# Side-chain swaps in an antibody against ferredoxin

The target is ferredoxin from the DPANN group: MTIKIQHDRPNCIGCAACAAVAPEFWSMHEDGKSDLKNAKPAANGGTELEIEEKDFELNKSAAEACPVNVIRVFKNGEKIV

The starting antibody Fv, with its heavy (HC) and light (LC) chains each numbered sequentially: VH: QVQLQESGPGLVKPSQTLSLTCTVSGGSDSASKYSYSWIRQPPGKGLEWIGVILNRRVAMYSPSLKSRVSISWDTSKNQFSLKLSSVTPADTAVYYCARAARLNGIKTIDYWGQGTMVTVSS VL: QSALTQPPSVSGTPGQSVTISCAGANNDVGIVNYVSWYQQLPGTAPKLMIYKVNNRLSGIPDRFSGSKSGNTASLTISGLQAEDEADYYCASPGRGNSLVFGTGTKLTVL

Here is the predicted structure of the unmutated complex.
Amino acid sequence: MTIKIQHDRPNCIGCAACAAVAPEFWSMHEDGKSDLKNAKPAANGGTELEIEEKDFELNKSAAEACPVNVIRVFKNGEKIV
Amino acid sequence: QVQLQESGPGLVKPSQTLSLTCTVSGGSDSASKYSYSWIRQPPGKGLEWIGVILNRRVAMYSPSLKSRVSISWDTSKNQFSLKLSSVTPADTAVYYCARAARLNGIKTIDYWGQGTMVTVSS
Amino acid sequence: QSALTQPPSVSGTPGQSVTISCAGANNDVGIVNYVSWYQQLPGTAPKLMIYKVNNRLSGIPDRFSGSKSGNTASLTISGLQAEDEADYYCASPGRGNSLVFGTGTKLTVL
């Protein structure tokens, strides 16, 4: 079981919903955009993180709270959000 | 088809707390797919966003109202509420509850309540 | 977070086309990429017409169209009809999970 979060940080508008929904995984950076905690760099200036199955629903909710769809969640390579 | 209905008193005295509820009926039962907002419109003026409740538990507010406002969800009644404290005549407005969905990935209000007029007057 | 600027009023005669602009502030580049449009008939709640710039909600006549250019989104109403007389608002997502509304435009059908 592989669950991956991708964050298109360059296009984040700073709504802070992800940090409010899932503060264990998301925080707000001084530049007004959110950070995915412990994530590694990904292509195009974004970041990504593999997470455990128990954290899937929380981060799916954080992604669904994003008003401009810059958070994506994959389960076994399939895009869920 | 989701329906949203505001209820509460139409007249509130200055310094009191304005308290409104919005009953959500019909539609999907997803806690995370939709968010719910309060929006107001003073007579003859434009629309002003007050705040939102996400996942039926996480509220976020307009910075200009944050010190006086709370929004909460009541799961047993499928309702969410607005409380606005220390009201003045400047808080006189039509108050709308609204639902937002992500349409083509973008947060958009897809349903509005009918609105309820609240007058703040001695 | 700056409001979206709309003209206070526009007018037209039946059968003409009118355009309502919705301009983002200079420091808010990209806000117009997400614009939705709402119609508010007199004495009623707003209703959604168009989302993400140019996608009509099901049931909205195709004489209503949306576009963007530079830092300005536009709503165009072709074949203007008397029932189109209303207030029109644009909106876009903002900071704090807000919705940033435009200043509103009163459309008068002469």
């Amino acid at each position: 079981m592989t669950i991956k979060i991708q964050h298109d940080r360059p296009n984040c508008i700073g709504c802070a919903a992800c940090a409010a929904v899932a503060p264990e995984f998301w925080s707000m950076h001084e530049d007004g955009k959110s950070d995915l905690k412990n994530a590694k760099p990904a292509a195009n200036g974004g970041t990504e993180l593999e997470i455990e199955e128990k954290d899937f629903e929380l981060n799916k909710s954080a992604a669904e709270a994003c008003p401009v769809n810059v958070i994506r969640v994959f389960k076994n390579g399939e895009k869920i959000v | 088809q989701v329906q949203l209905q505001e209820s509460g008193p139409g007249l509130v005295k200055p310094s009191q707390t304005l308290s409104l509820t919005c009953t959500v009926s019909g539609g999907s039962d997803s806690a995370s797919k939709y968010s719910y907002s309060w929006i107001r419109q003073p007579p003859g003026k434009g629309l002003e966003w007050i705040g939102v409740i996400l996942n039926r538990r996480v509220a976020m507010y307009s910075p200009s109202l944050k010190s006086r406002v709370s929004i909460s969800w009541d799961t047993s009644k499928n309702q969410f509420s607005l409380k606005l404290s220390s009201v003045t005549p400047a808080d006189t407005a039509v108050y709308y509850c609204a639902r937002a969905a992500r349409l083509n990935g973008i947060k958009t209000i897809d349903y509005w309540g009918q609105g309820t007029m609240v007058t703040v007057s001695s | 977070q700056s409001a979206l600027t709309q003209p206070p009023s526009v007018s037209g005669t039946p059968g003409q086309s009118v355009t309502i602009s919705c301009a983002g502030a200079n420091n808010d580049v990209g806000i117009v990429n997400y614009v939705s449009w709402y119609q508010q008939l007199p004495g009623t709640a707003p209703k959604l017409m168009i989302y993400k710039v140019n996608n009509r909600l099901s049931g909205i006549p195709d004489r209503f169209s949306g576009s963007k250019s530079g830092n300005t989104a536009s709503l165009t109403i072709s074949g203007l009809q008397a029932e189109d007389e209303a207030d029109y608002y644009c909106a876009s997502p903002g900071r704090g999970n807000s919705l940033v509304f435009g200043t509103g435009t009163k459309l008068t059908v002469l």

Every structure and outcome here is a computed prediction, with nothing measured at the bench.

## Step 1: HC M60Q + HC G105F

Swap in HC M60Q + HC G105F and predicted binding ends up far weaker than at the start. HC M60 originally lies against target A16, A17 and A20, while HC G105 grazes target P67, V68 and N69. The variant cannot be placed reliably, so any explanation is tentative: glutamine may be too polar for the alanines, or phenylalanine too bulky. The starting design remains the current lead.

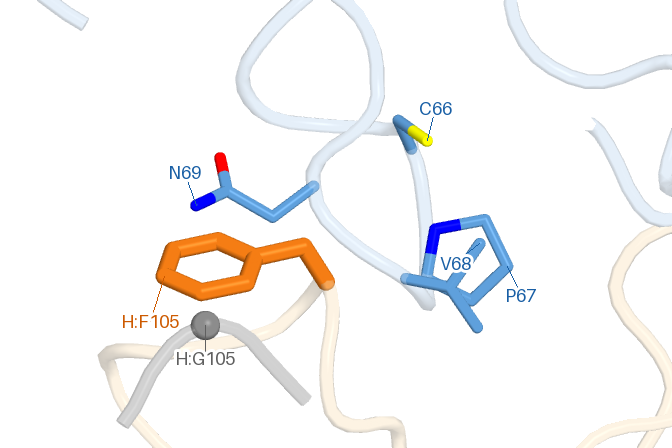
HC G105F, overlaid on the earlier pose near target P67, V68 and N69, with the old residue gray, the new orange and the target blue. Each close-up shows one of several predicted models, with close polar atoms joined by dashes; the description keeps to bonds found in a majority of the models.

## Step 2: HC R102K + LC P93S

Carrying HC R102K + LC P93S, the binder forms a weaker modelled interaction than the current lead. Lysine still rests on target E64, but trades arginine's hydrogen bond to N69 for bonds to the A63 and C66 backbone. Serine keeps proline's contact with target P67 and loses V68. Reduced nonpolar packing may contribute, though either swap could be responsible.

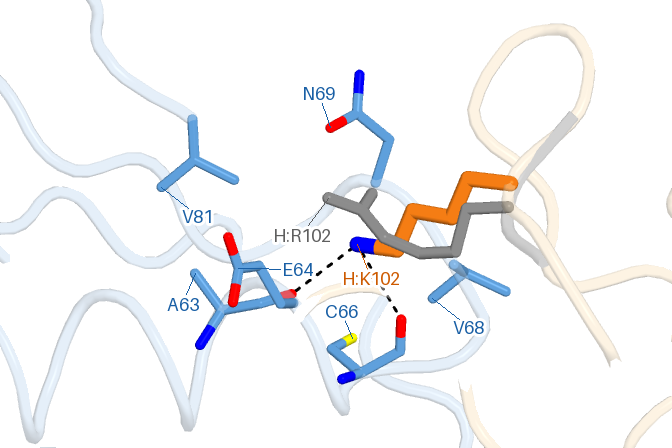
HC R102K among target A63, E64, C66 and N69.

## Step 3: HC M60L + LC L57P

The HC M60L + LC L57P change decreases predicted affinity. Leucine holds target A17 and A20 but misses A16, and HC R102 loses its contacts with target E64 and N69. Methionine's longer reach may suit the alanine patch better. LC position 57 has no lasting target contact either way, although proline could act indirectly.

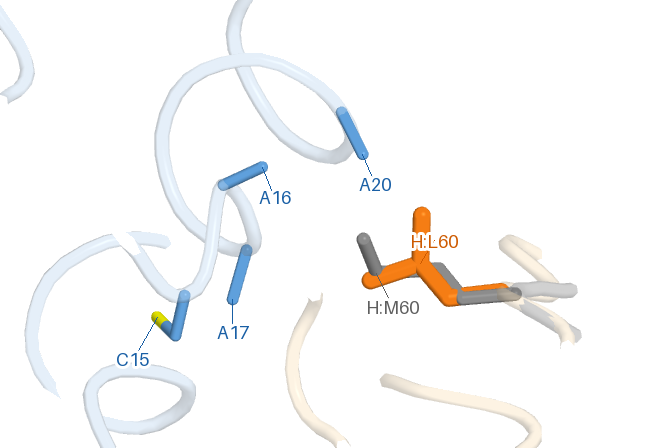
HC M60L beside target A16, A17 and A20.

## Step 4: HC K107R + LC Y34E

Bearing HC K107R + LC Y34E, the binder is expected to bind far less strongly. Arginine preserves lysine's packing and backbone bond with target P67, adding a hydrogen bond to the A65 backbone. Glutamate, like the tyrosine it replaces, sits against target V68. Putting a charge on that hydrophobic surface is a plausible cost.

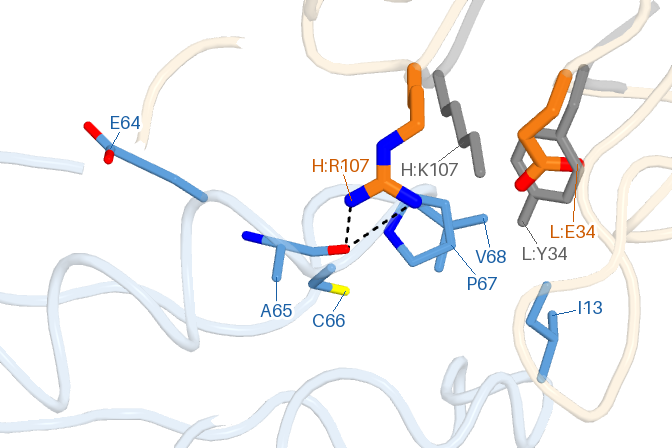
HC K107R + LC Y34E with target A65, P67 and V68.

## Step 5: HC G105K + HC K107F

For HC G105K + HC K107F, the predicted effect is about neutral. The new lysine packs against target N69, which glycine only grazed, while phenylalanine retains the target P67 contacts and adds A65. Lost hydrogen bonds from HC S32 and HC R102 may offset these gains. Neither swap is kept.

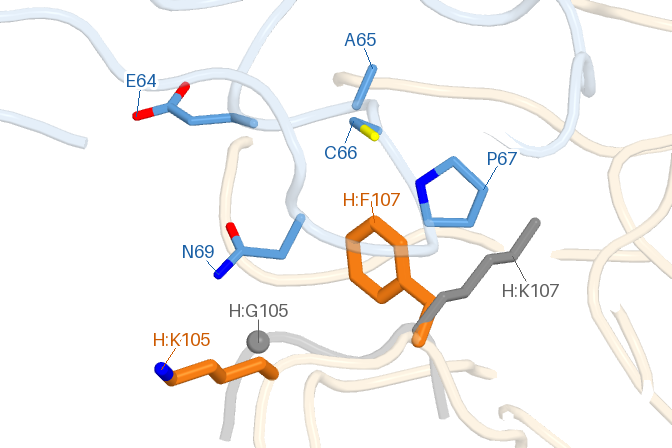
HC G105K + HC K107F near target A65, P67 and N69.

## Step 6: HC R102F + HC G105A

Swap in HC R102F + HC G105A and the modelled binder ends up much weaker. Phenylalanine lies against target E64 and C66 but lacks arginine's hydrogen bond to N69, which the new alanine now contacts. That bond also vanishes in step 5 without a net penalty, so losing the positive charge beside target E64 may matter more.

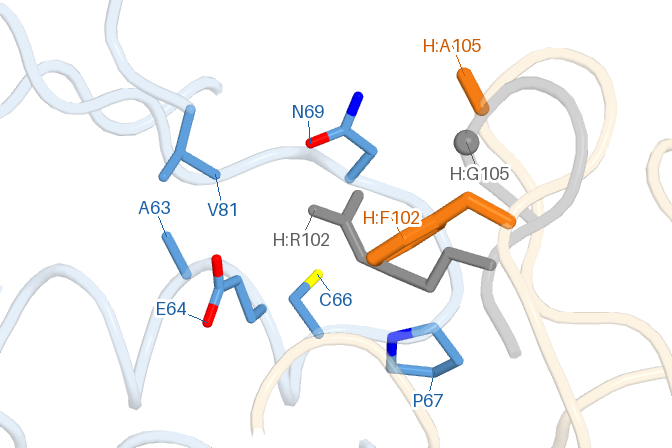
HC R102F + HC G105A beside target E64, C66 and N69.

## Step 7: HC I106Y + LC G96F

Carrying HC I106Y + LC G96F, the binder forms a stronger predicted interaction and becomes the current lead. Isoleucine contacts only target V68, whereas tyrosine covers both V68 and N69. LC position 96 keeps its backbone hydrogen bond with target C15. The broad tyrosine ring is the visible explanation, but phenylalanine could also help by restricting a flexible loop.

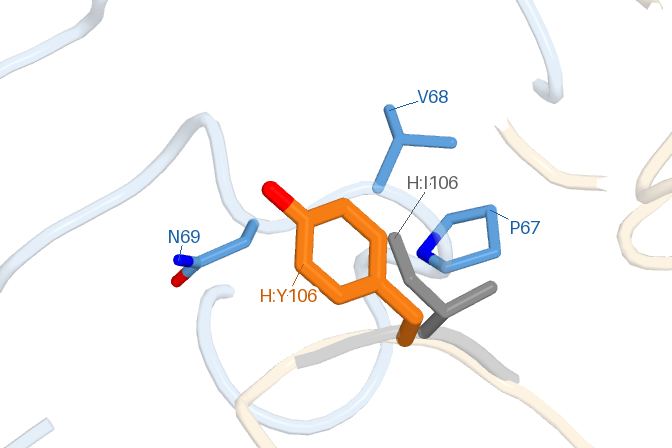
HC I106Y with target P67, V68 and N69.

## Step 8: HC G105Y + LC Y34Q

The HC G105Y + LC Y34Q change sharply decreases computed affinity. In the current lead, HC G105 shares a backbone hydrogen bond with target N69, and LC Y34 rests on target V68. The variant's pose is too uncertain to assign contacts. Crowding the HC loop or removing the LC ring could each be costly.

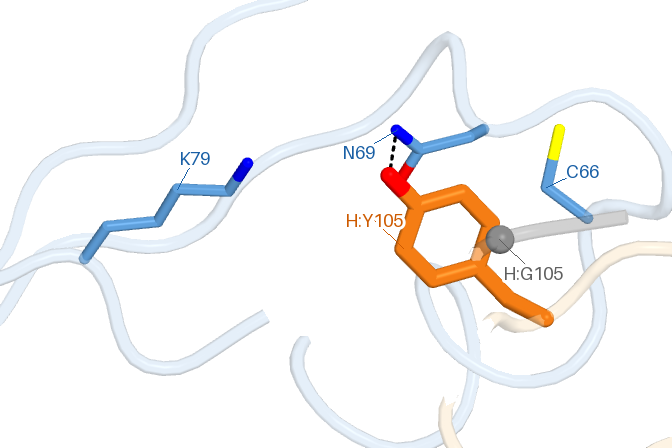
HC G105Y near target C66, N69 and K79.

## Step 9: HC Y106V + LC R95S

Bearing HC Y106V + LC R95S, the binder is predicted to bind less strongly. Valine gives up tyrosine's packing against target V68 and N69 and merely brushes P67. LC position 95 stays marginal, near target C15. The lost ring looks like the likelier cause, though the pair does not isolate it.

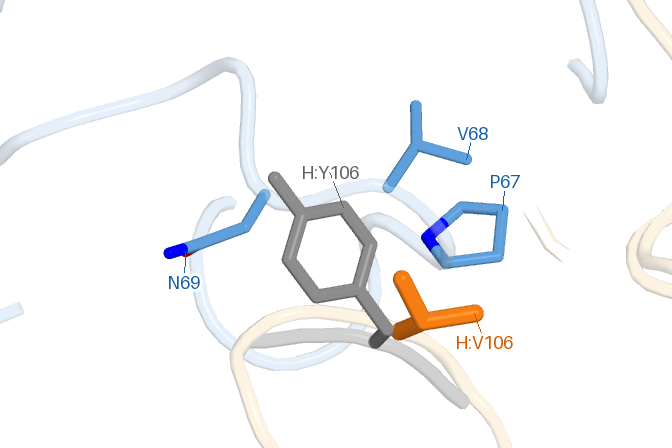
HC Y106V beside target P67, V68 and N69.

## Step 10: HC N55H + LC S98P

For HC N55H + LC S98P, the prediction is favorable, and both swaps join the current lead. Where asparagine only skims target S61, histidine packs against V21 and S61 and hydrogen bonds to the S61 backbone. Its ring seems suited to this partly polar spot. Proline brushes target C15, where serine had no stable contact. The gain comes despite LC F96 and LC N97 losing their backbone bonds to target C15.

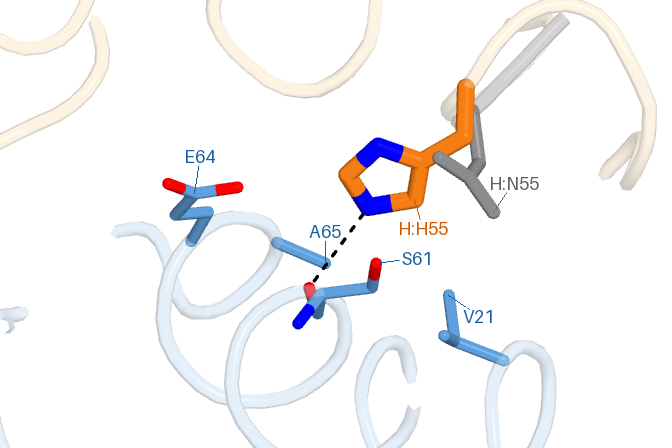
HC N55H with target V21, S61, E64 and A65.

## Step 11: HC N104S + LC R95Y

Swap in HC N104S + LC R95Y and predicted binding ends up much like that of the current lead, which stays. HC position 104 grazes target N69 either way. Tyrosine replaces arginine's scattered, faint contacts with packing against target G32. Both positions appear peripheral, which may explain their tolerance.

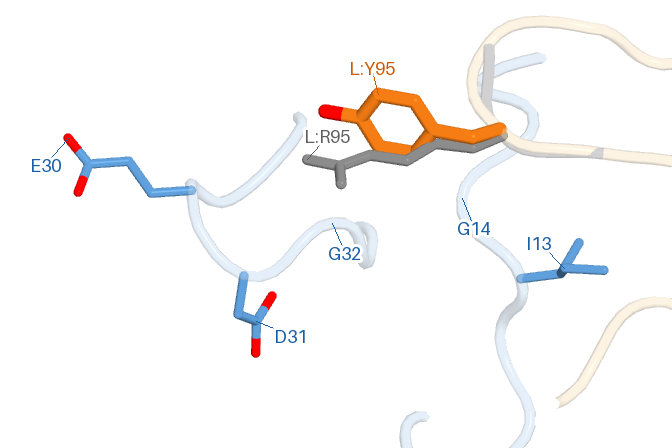
LC R95Y near target I13, G14, E30, D31 and G32.

## Step 12: HC K107F + LC Y34K

Carrying HC K107F + LC Y34K, the binder forms a far weaker modelled interaction. Phenylalanine stays against target P67, but the backbone hydrogen bond there disappears. The LC lysine keeps target V68 and loses tyrosine's contact with I13. HC K107F is tolerated in step 5, so suspicion falls on LC Y34K, although the surrounding sequence differs.

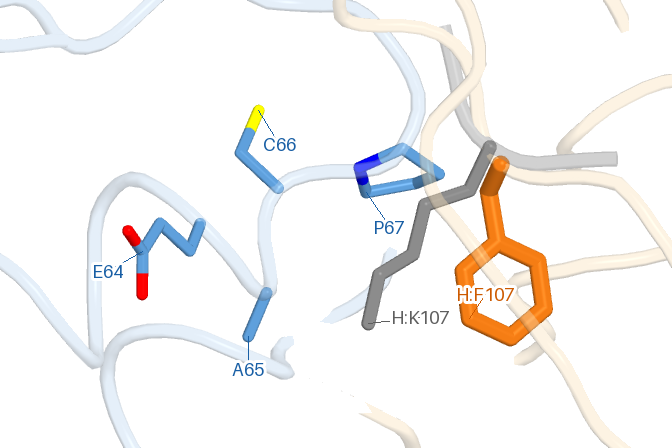
HC K107F alongside target E64, A65, C66 and P67.

## Step 13: LC N97Y + LC P98Y

The LC N97Y + LC P98Y change increases predicted affinity, and both swaps carry forward. Beforehand, the two positions only brush target C15, and LC Y97 does no more. LC Y98, however, packs against target A17 and P67 and hydrogen bonds to the A65 backbone. It probably supplies the gain, with a ring for the nonpolar surfaces and a hydroxyl for the backbone, but it is never tested alone.

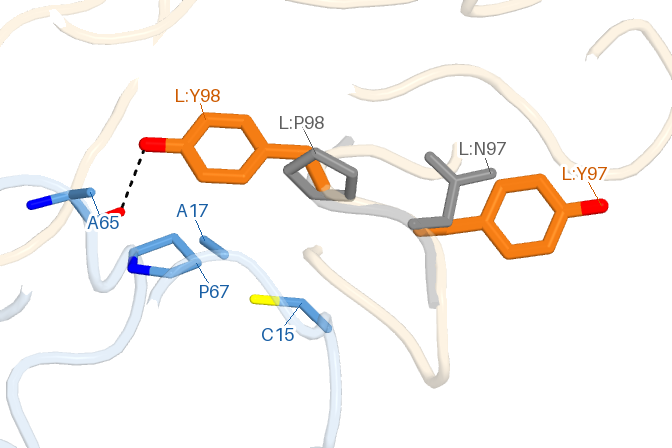
LC N97Y + LC P98Y with target C15, A17, A65 and P67.

## Step 14: HC R102E + LC G94N

Bearing HC R102E + LC G94N, the binder is expected to bind much less strongly. Arginine lies against target E64, while glutamate finds no lasting partner, consistent with repulsion between like charges. LC position 94 still skims target I13, G14 and C15, but LC Y98 loses its hydrogen bond, so a disturbed LC loop may contribute.

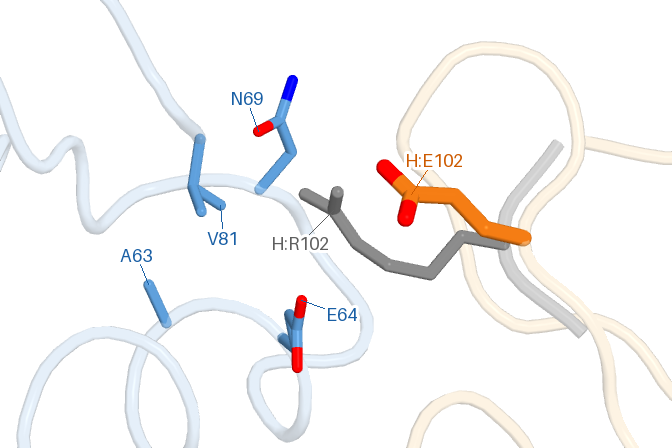
HC R102E near target A63, E64 and N69.

## Step 15: HC H55D + HC Y106V

For HC H55D + HC Y106V, the computed verdict is little change, so the current lead stands. Aspartate hydrogen bonds to target S61 but loses histidine's packing, and valine again gives up target V68 and N69. New contacts from HC S32, L54 and R102 may compensate, but others are lost, and the contacts do not fully explain the tie.

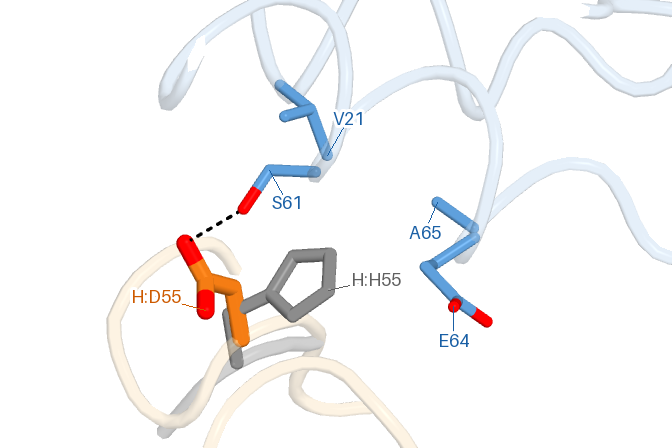
HC H55D beside target V21 and S61.

## Step 16: HC Y106E + LC Y98S

Swap in HC Y106E + LC Y98S and predicted binding ends up far weaker. Glutamate leaves target V68 and N69 and only grazes P67. Serine loses all of tyrosine's contacts with target A17, A65 and P67. Since step 15 tolerates losing the HC ring, the missing LC ring or the added negative charge is the likelier problem.

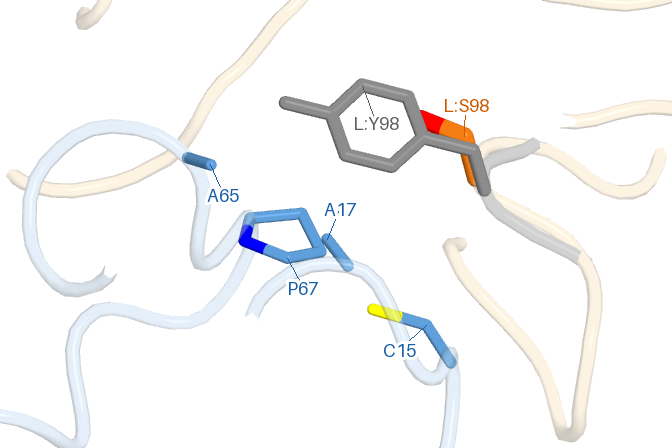
LC Y98S near target A17, A65 and P67.

## Step 17: LC I31T + LC F96M

Carrying LC I31T + LC F96M, the binder forms a modelled interaction that roughly matches the current lead's, and neither swap is kept. Threonine reaches target I13, where isoleucine had no stable contact. Methionine reproduces phenylalanine's backbone bond with target G14 and its packing against A16, suggesting that this site does not require a ring.

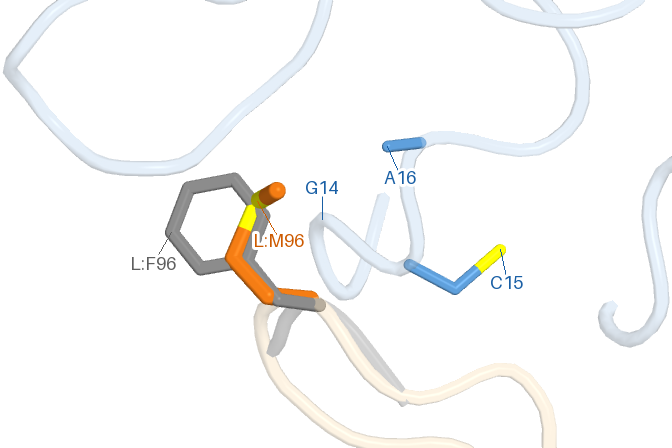
LC F96M with target G14, C15 and A16.

## The final design

The best design comes from step 13 and is predicted to bind far more strongly than the start, with a confidently modelled interface. It carries HC N55H + I106Y and LC G96F + N97Y + S98Y.

Its sequence is: VH: QVQLQESGPGLVKPSQTLSLTCTVSGGSDSASKYSYSWIRQPPGKGLEWIGVILHRRVAMYSPSLKSRVSISWDTSKNQFSLKLSSVTPADTAVYYCARAARLNGYKTIDYWGQGTMVTVSS VL: QSALTQPPSVSGTPGQSVTISCAGANNDVGIVNYVSWYQQLPGTAPKLMIYKVNNRLSGIPDRFSGSKSGNTASLTISGLQAEDEADYYCASPGRFYYLVFGTGTKLTVL

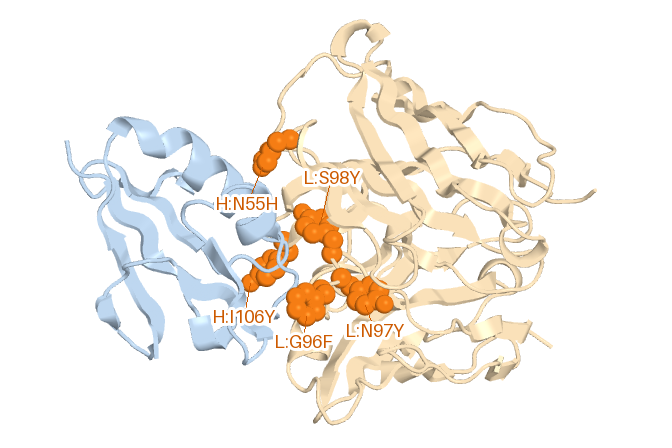
The final complex, with the target pale blue, the binder pale orange and side chains that differ from the start as orange spheres.

## What this ferredoxin wants from a binder

The predictions favor covering two largely nonpolar target patches: A16, A17, A20 and V21, and I13, P67 and V68. Because the swaps come in pairs, each position's preference is an inference.

On the first patch, they favor hydrophobic side chains at HC L54, V58 and M60, with methionine preferred to leucine or glutamine at position 60. HC H55 adds a ring and a hydrogen bond at the edge, and LC position 96 accepts phenylalanine or methionine. On the second patch, they favor LC Y34, LC P93 and a backbone hydrogen bond from HC position 107 to target P67. Tyrosine at HC position 106 appears useful there, though not indispensable. LC Y98 bridges the two patches, and arginine is the preferred residue at HC position 102, beside the acidic target E64.

The predictions argue against replacing LC Y34 with a charged or polar nonaromatic residue, shrinking LC Y98, or placing glutamate at HC position 102 or 106. Glycine is the safest choice at HC position 105, although one lysine variant holds level. The favored way to gain affinity is to preserve these core contacts and give lightly engaged positions, such as HC 55 and LC 98, rings that can both pack and hydrogen bond.